The target is a putative gamma-glutamylcyclotransferase from Saccharophagus degradans.

Target sequence: MSKHIFTYGSLMFAPVWRGIVDGKYRHLSAAATGIKRVKIVGQSASESYPVAFRHPSAPWLTGQLYLNVEPSDLQKLDAFEGSYYQRETIQVIADGTPYQADIYLLKRQYLHLATELPWSPQDFERDHLEAFIREYSPA

Starting antibody Fv, with heavy (HC) and light (LC) chains each numbered sequentially: VH: EVKLVESGGDLVKPGGSLKLSCAASGFTVSDYAMSWVRQTPDKRLEWVATIDDPVPEKYYPDSVKGRFTISRDNAKNTLYLQIDSLKSEDTAIYFCARNFQSAFLGYWGQGTSVTVSS VL: DIVMTQSPATLSVTPGDRVSLSCRASQTGNSVVHWYQQKSHESPRLLIKFNNKLVSGIPSRFSGSGSGSDFTLSINSVEPEDVGVYYCQNNDGGILTFGGGTKLEIK

Here is the predicted structure of the unmutated complex.
Amino acid sequence: MSKHIFTYGSLMFAPVWRGIVDGKYRHLSAAATGIKRVKIVGQSASESYPVAFRHPSAPWLTGQLYLNVEPSDLQKLDAFEGSYYQRETIQVIADGTPYQADIYLLKRQYLHLATELPWSPQDFERDHLEAFIREYSPA
Amino acid sequence: EVKLVESGGDLVKPGGSLKLSCAASGFTVSDYAMSWVRQTPDKRLEWVATIDDPVPEKYYPDSVKGRFTISRDNAKNTLYLQIDSLKSEDTAIYFCARNFQSAFLGYWGQGTSVTVSS
Amino acid sequence: DIVMTQSPATLSVTPGDRVSLSCRASQTGNSVVHWYQQKSHESPRLLIKFNNKLVSGIPSRFSGSGSGSDFTLSINSVEPEDVGVYYCQNNDGGILTFGGGTKLEIK
């Protein structure tokens, strides 16, 4: 079954998304409440990917909502995110309209890996995006 | 430039032990999941160990669990594979490789040859 | 676990031929595969990721297709330099599984 996917990290960026999925999907800026995005422990200063988890007091989290993602592309996204994350359904708001969308959240057993350090999409785009994209195209 | 260089392969007798090394350059070994994959004489590829990142959990197939130990020395930027209780079926070329998250192996070393013979 | 079955074991072709190499996962609907090429006396190298995404620098004559449990690597016009063994690979929960390989030969 197809699903809406709410992205909050590297998948927000078109070159990363297109490197994984095949289909073309409409996407919107969207926001979620009760979801906190931070850096994960153990990363060097040169690494930049986030984790997210449920947190009732979290401020609204802005991300990208991809509509009606097909099952074959969901399988690719699941493979990309790997074993630390579980895909869960949340409500997000895009242009005033609520959507039920799946999000990749840090598994409960790994919550201790979350830091208090905020993850910035702007910092990622400026400092890490090009290197991240190169990693998908090893020499 | 990412580079992986394995060493430590040898001719050993059954029951023996061997420690393989993989010297990494162009990246910090502790920033990535790293794997060992062996190629047996029939050209089949068999994954034998992964050490994950950022939590260095270790994964092995049942065929080697209890005999193989993956580890790393971050100060030397080196990955290791300790192989104990060697069997003839462990004869293979052993490659180290860098994982891209949980998906694929993007960089491979040249391999080191292990032969187990009585 | 997942068993990755490749066929045929050996494929002998003439340069310019279009060829297809098959990879089948033992579990239906959950597999994503990556493809590697290994030339004689070399280590494997990644060709295709996530079923059908060509790695930068790999010639456009290579392509991948399939989803679920059935996957295909295609070479639309085989060149002599393509001789080697081709492997598919899945990662399921940290367990990496390779197919048995398909040897591509030129007549």

All structures and binding effects described here are computed, and only experiment could confirm them.

## Mutant 1: HC P54Y and LC N52S

In the starting design, the first parent, HC Pro54 in CDR-H2 packs against target Ile40 and Tyr84, and LC Asn52 in CDR-L2 hydrogen-bonds to target Asp22 and Lys76. As a result of P54Y and N52S, predicted affinity holds, and the parent stays. HC Tyr54 adds contacts with target Gly42, Gln43 and Tyr49, while the shorter LC Ser52 bonds only to Asp22. The gains and losses may cancel, or both may matter little.

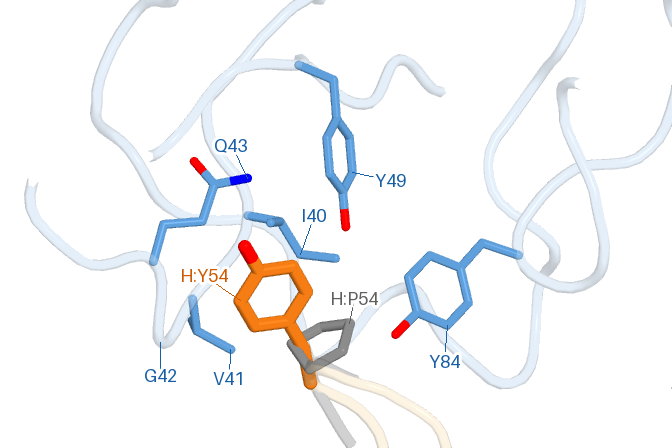
HC P54Y near target Ile40, Gln43, Tyr49 and Tyr84, with the old side chain gray, the new one orange and target residues blue. Dashes in these pictures mark polar contacts in a single prediction; a bond that most other predictions lack is treated as absent in the text.

## Mutant 2: HC R98Y and G106R

In CDR-H3, HC Arg98 forms a salt bridge with target Glu135, and HC Gly106 grazes target Pro138. Checked in silico, R98Y with G106R looks like a large downgrade. No reliable binding pose emerges. Tyrosine cannot replace the charge of arginine, so a lost salt bridge is a plausible cause, although the bulk added at HC 106 may contribute.

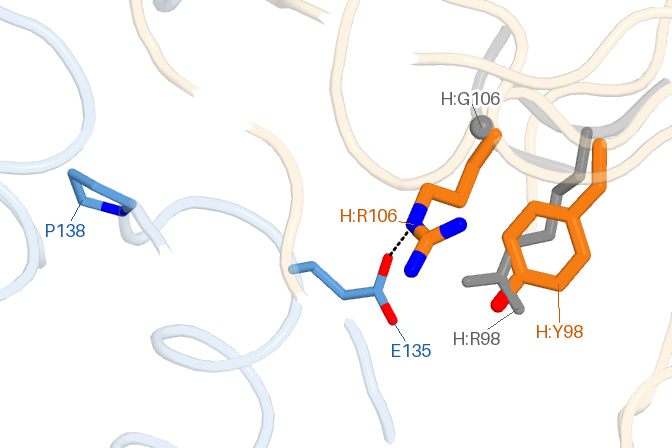
HC R98Y and G106R near target Glu135 and Pro138.

## Mutant 3: HC D52I and LC G93N

HC Asp52 lightly touches target Tyr84, while LC Gly93 in CDR-L3 has no lasting target contact. Together, D52I and G93N appear inconsequential for predicted binding, and neither is kept. HC Ile52 packs against Tyr84 and gains a backbone-mediated hydrogen bond to it, while LC Asn93 stays off the target. The added contacts bring no evident benefit.

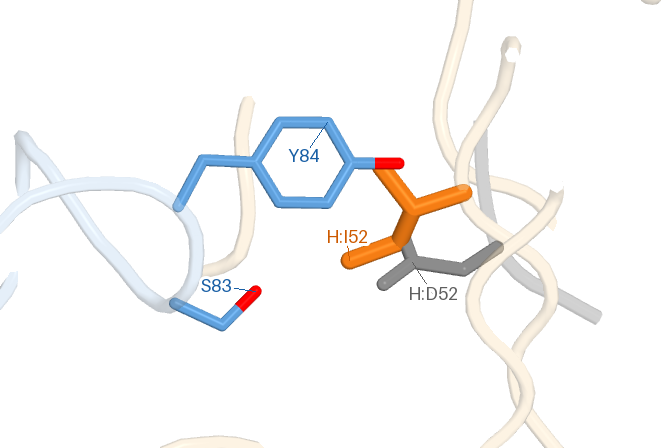
HC D52I beside target Ser83 and Tyr84.

## Mutant 4: HC P54E

This change replaces the proline resting on target Ile40 and Tyr84. If the binder takes on P54E, its engagement with the target will likely be impaired. The mutant cannot be placed with confidence. Since tyrosine is tolerated here in mutant 1, proline itself seems dispensable, and the likelier problem is a charge against a largely nonpolar patch.

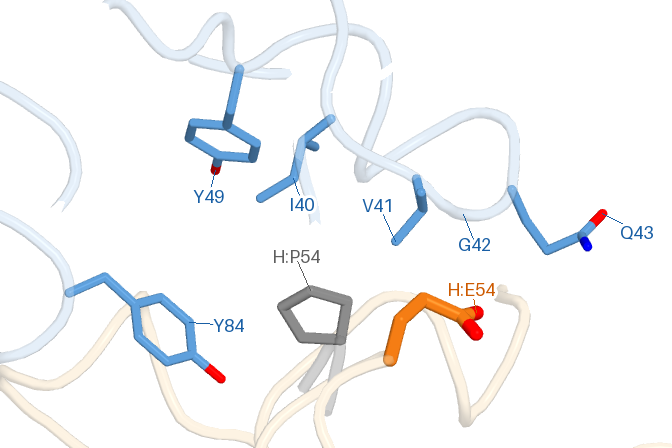
HC P54E near target Ile40, Tyr49 and Tyr84.

## Mutant 5: HC D53E and S102Q

HC Asp53 makes a backbone-mediated hydrogen bond with target Tyr84 but lies near the like charge of target Glu47. HC Ser102 skims target Ala79, Gly82 and Ser83. Against the target, D53E with S102Q makes for a better predicted binder, which becomes the parent. The longer HC Gln102 packs against Gly82 and Ser83 and hydrogen-bonds to both the backbone and side chain of Ser83. HC Glu53 only brushes Tyr84 and is clear of Glu47. The new bonds, reduced repulsion or both could explain the gain.

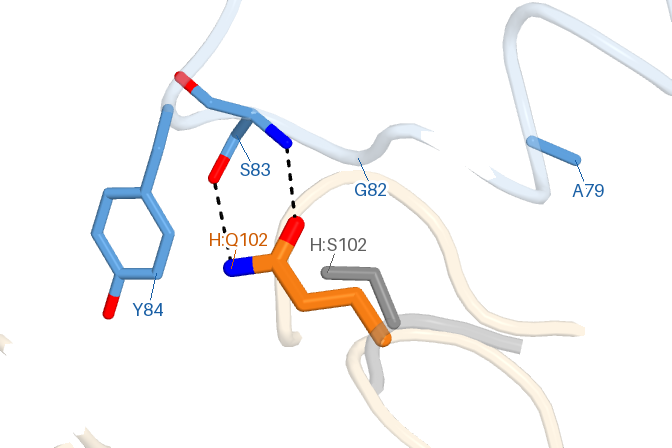
HC S102Q beside target Ala79, Gly82, Ser83 and Tyr84.

## Mutant 6: HC F100L

HC Phe100 in CDR-H3 lies against target Phe80, Glu135 and Tyr136. The binder with F100L is a weaker predicted hit than the parent. Leucine keeps the latter two contacts but loses Phe80, and LC Lys49 no longer packs against Tyr136. A broad aromatic ring probably spans these target residues better than a smaller, branched side chain.

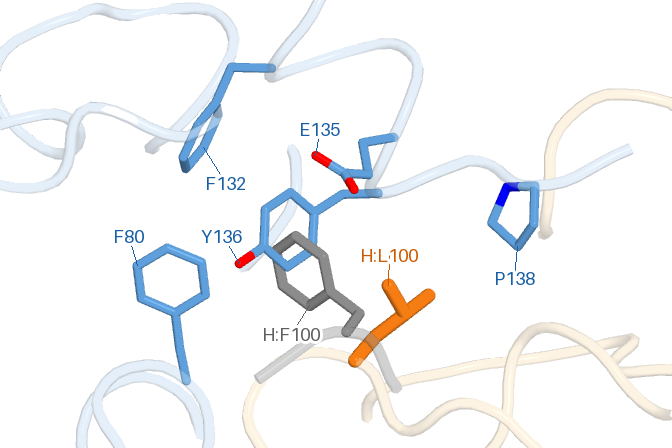
HC F100L among target Phe80, Phe132, Glu135 and Tyr136.

## Mutant 7: HC D31M and LC N51D

HC Asp31 in CDR-H1 contacts target Gln43 and Ser44, hydrogen-bonding to the serine, and LC Asn51 rests against target Lys76. As a result of D31M and N51D, predicted affinity decreases. HC Met31 keeps the packing without the hydrogen bond. LC Asp51 gains a salt bridge with Lys76, but LC Asn52 loses its bond to that lysine. The new charge pair may not repay the lost bonds.

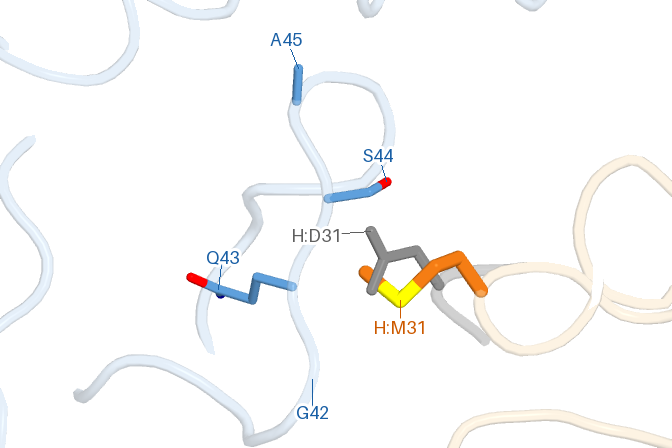
HC D31M near target Gln43 and Ser44.

## Mutant 8: HC Y107F and LC N51Y

HC Tyr107 packs against target Pro138, and LC Asn51 against target Lys76. Checked in silico, Y107F with N51Y looks like a downgrade. Both new rings keep those contacts, but the backbone-mediated hydrogen bond between LC Gly29 and target Gln75 disappears. Both poorer mutants at LC 51 disturb a nearby bond, which hints that asparagine suits the site, though each carries a second change.

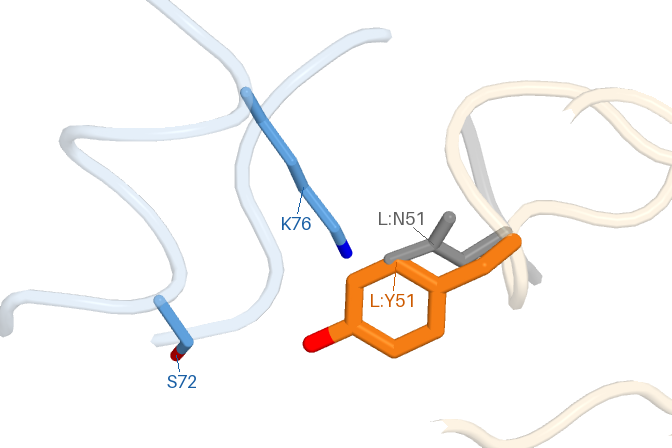
LC N51Y near target Ser72 and Lys76.

## Mutant 9: LC N30M and V32F

In CDR-L1, LC Asn30 brushes target Gln75, and LC Val32 sits against target Gln75, Lys76 and Ala79. The pair N30M and V32F appears strongly detrimental to predicted binding. No dependable pose is found. Phenylalanine may be too large for the space valine occupies against this helix, although the methionine cannot be ruled out.

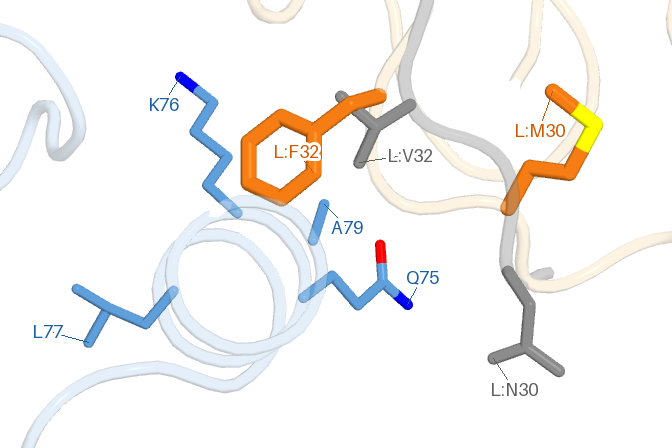
LC V32F and N30M laid onto the parent's pose, near target Gln75, Lys76 and Ala79.

## Mutant 10: HC Y32E and G106E

HC Tyr32 makes marginal contact with target Glu135, as HC Gly106 does with target Pro138. If the binder takes on Y32E and G106E, its engagement will likely be severely impaired. The modelled pose becomes uncertain. Two new carboxylates near Glu135 could repel it and compete for its partner, HC Arg98.

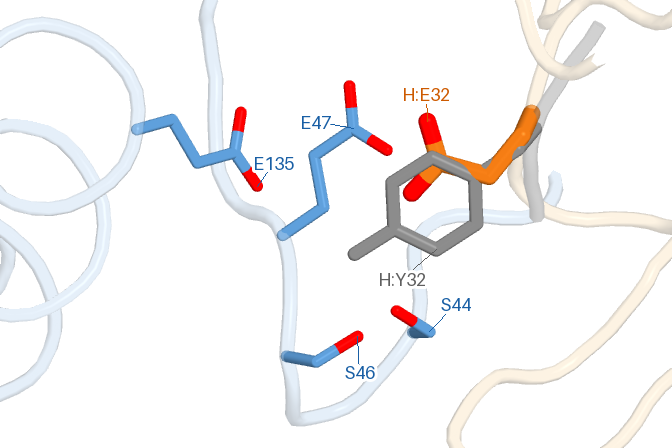
HC Y32E near target Ser46, Glu47 and Glu135.

## Mutant 11: LC N30S

LC Asn30 has only a glancing contact with target Gln75. Against the target, N30S makes for an essentially unchanged predicted binder, so the parent stays. Serine touches Gln75 just as lightly, suggesting that either small polar residue serves at this edge of the interface.

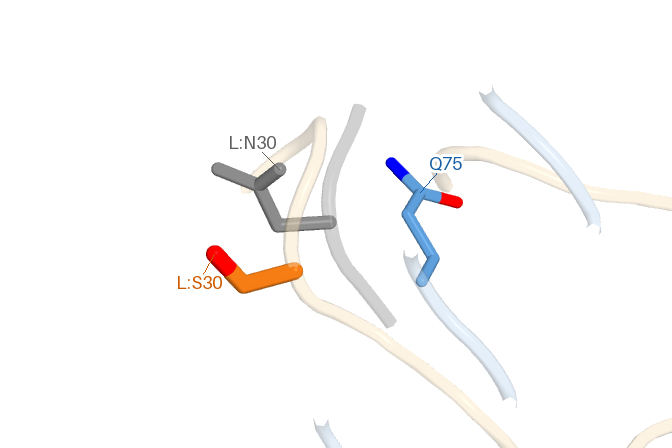
LC N30S beside target Gln75.

## Mutant 12: HC R98Q and LC K53F

HC Arg98 pairs with target Glu135. LC Lys53 forms a salt bridge with target Asp22, hydrogen-bonds to the backbone of target Arg18 and Val21, and packs along Gly19, Ile20 and Val21. The binder with R98Q and K53F is a far weaker predicted hit than the parent. It has no convincing pose. Each change removes a positive charge that meets a target carboxylate, so either or both could be responsible.

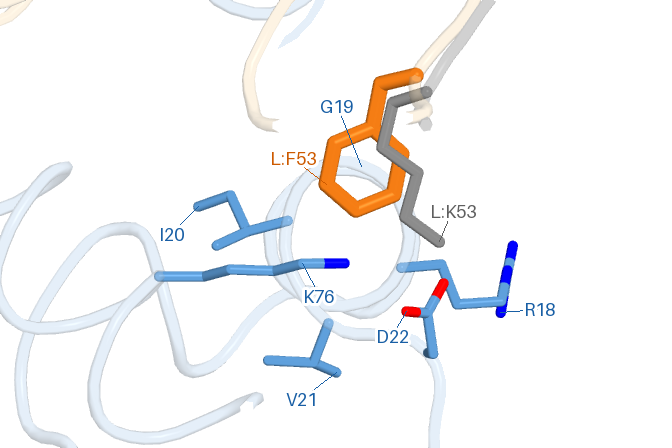
LC K53F laid onto the parent's pose, near target Arg18, Val21 and Asp22.

## Mutant 13: HC G106N

HC Gly106, lacking a side chain, makes only faint contact with target Pro138. As a result of G106N, predicted affinity increases, and this mutant becomes the parent. Asparagine packs against Pro138 and hydrogen-bonds to the backbone of target Glu135. Its neutral amide probably helps by supplying a donor without adding a charge beside the HC Arg98 salt bridge.

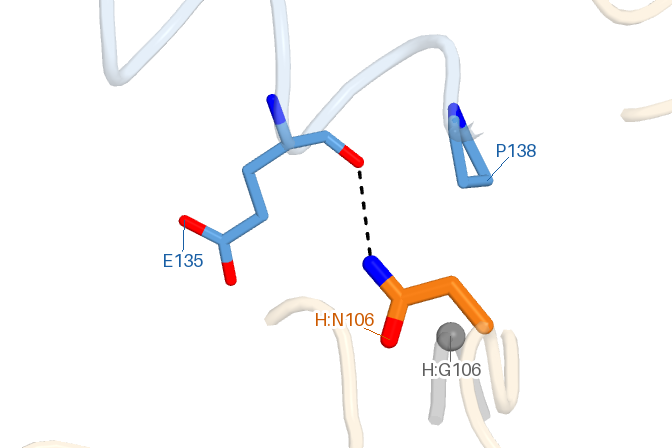
HC G106N beside target Glu135 and Pro138.

## Mutant 14: HC S30W and Q101R

HC Ser30 rests against target Gln43, and HC Gln101 just reaches target Phe80. Checked in silico, S30W with Q101R looks like an upgrade, and both changes carry forward. HC Trp30 packs against target Ser44. HC Arg101 lies against Phe80, hydrogen-bonds to its backbone and forms a salt bridge with target Glu81. Arginine's reach and charge offer the more obvious explanation, but the tryptophan may share the credit.

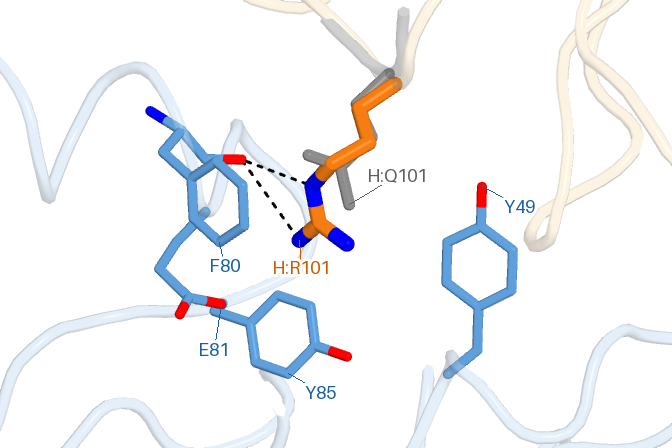
HC Q101R near target Tyr49, Phe80, Glu81 and Tyr85.

## Mutant 15: LC N52S and V55I

LC Asn52 hydrogen-bonds to target Asp22 and Lys76, while LC Val55 has no persistent target contact in this parent. The pair N52S and V55I appears beneficial to predicted binding and gives the new parent. LC Ser52 keeps only the Asp22 bond, LC Ile55 grazes target Tyr136 and Pro138, and LC Lys49 now packs against target Gly19. These modest shifts do not clearly explain the gain. N52S also occurs in the neutral mutant 1, but with a different partner and parent, so neither change can be singled out.

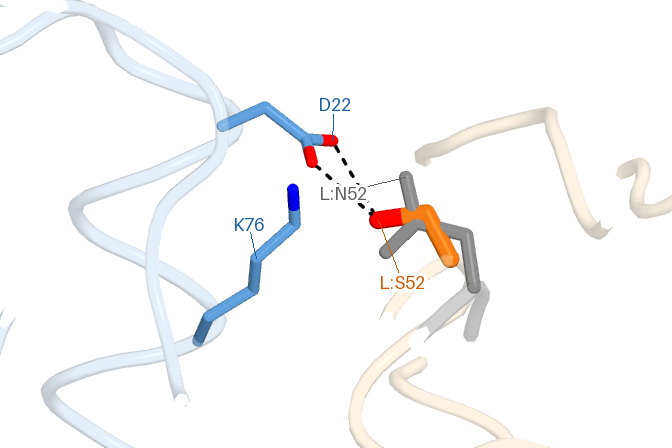
LC N52S near target Asp22 and Lys76.

## Mutant 16: HC N106K and Y107N

HC Asn106 bonds to the backbone of target Glu135, and both it and HC Tyr107 pack against target Pro138. If the binder takes on N106K and Y107N, its engagement will likely be preserved, so the parent stays. HC Lys106 packs against Glu135 and target Ser137 and bonds to the Ser137 backbone, while HC Asn107 loses steady contact. The lysine's new contacts may offset the loss of Pro138.

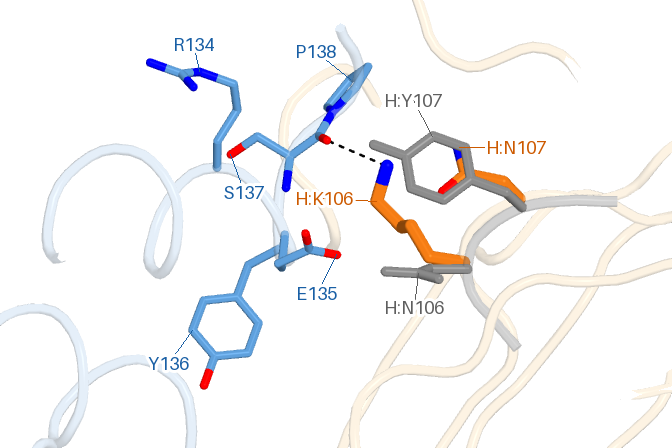
HC N106K and Y107N near target Glu135, Ser137 and Pro138.

## Mutant 17: HC Y32F and R101E

HC Tyr32 skims target Ser46, Glu47 and Glu135. HC Arg101 packs against target Phe80, bonds to the backbone of Phe80 and Glu81, and pairs with the Glu81 carboxylate. Against the target, Y32F with R101E makes for a far worse predicted binder. HC Phe32 makes no stable contact, and HC Glu101 only brushes target Phe80 and Phe132. Reversing the charge near Glu81 is the likely cause, though both mutants lacking HC Tyr32 fare poorly, so its loss may also count.

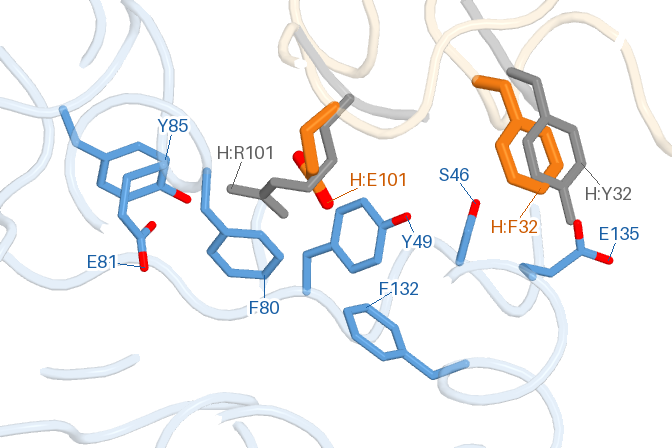
HC R101E and Y32F near target Phe80, Glu81, Phe132 and Glu135.

## The resulting design

The best design is mutant 15, carrying HC S30W, D53E, Q101R, S102Q and G106N with LC N52S and V55I. It has a confidently modelled interface and is predicted to bind far better than the starting design.

Final sequence: VH: EVKLVESGGDLVKPGGSLKLSCAASGFTVWDYAMSWVRQTPDKRLEWVATIDEPVPEKYYPDSVKGRFTISRDNAKNTLYLQIDSLKSEDTAIYFCARNFRQAFLNYWGQGTSVTVSS VL: DIVMTQSPATLSVTPGDRVSLSCRASQTGNSVVHWYQQKSHESPRLLIKFNSKLISGIPSRFSGSGSGSDFTLSINSVEPEDVGVYYCQNNDGGILTFGGGTKLEIK

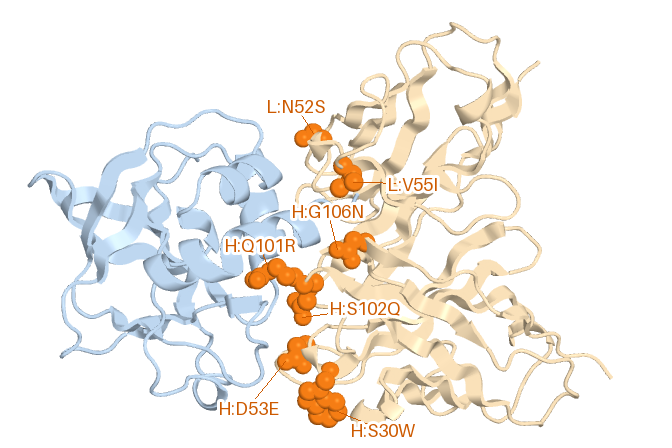
The whole final complex, with the target pale blue, the binder pale orange and side chains that differ from the start as orange spheres.

The predictions favor a binder with an aromatic ring at HC 100, spanning target Phe80, Phe132 and Tyr136, and positive charges facing the target's acids: HC Arg98 at Glu135, HC Arg101 at Glu81 and LC Lys53 at Asp22. They also favor hydrogen-bond donors in CDR-H3, with HC Gln102 reaching target Ser83 and HC Asn106, or perhaps lysine, reaching the backbone near Glu135. An uncharged ring suits HC 54 against target Ile40 and Tyr84. Compact LC Val32 and Asn51, alongside LC Phe50, suit the helix bearing target Lys76 and Ala79.

The clearest changes to avoid, each tested alone, are glutamate at HC 54 and leucine at HC 100. With less certainty, because the evidence comes from paired changes, the predictions also argue against removing the salt-bridging positive charges, placing acids near target Glu81 or Glu135, and adding bulk at LC 32.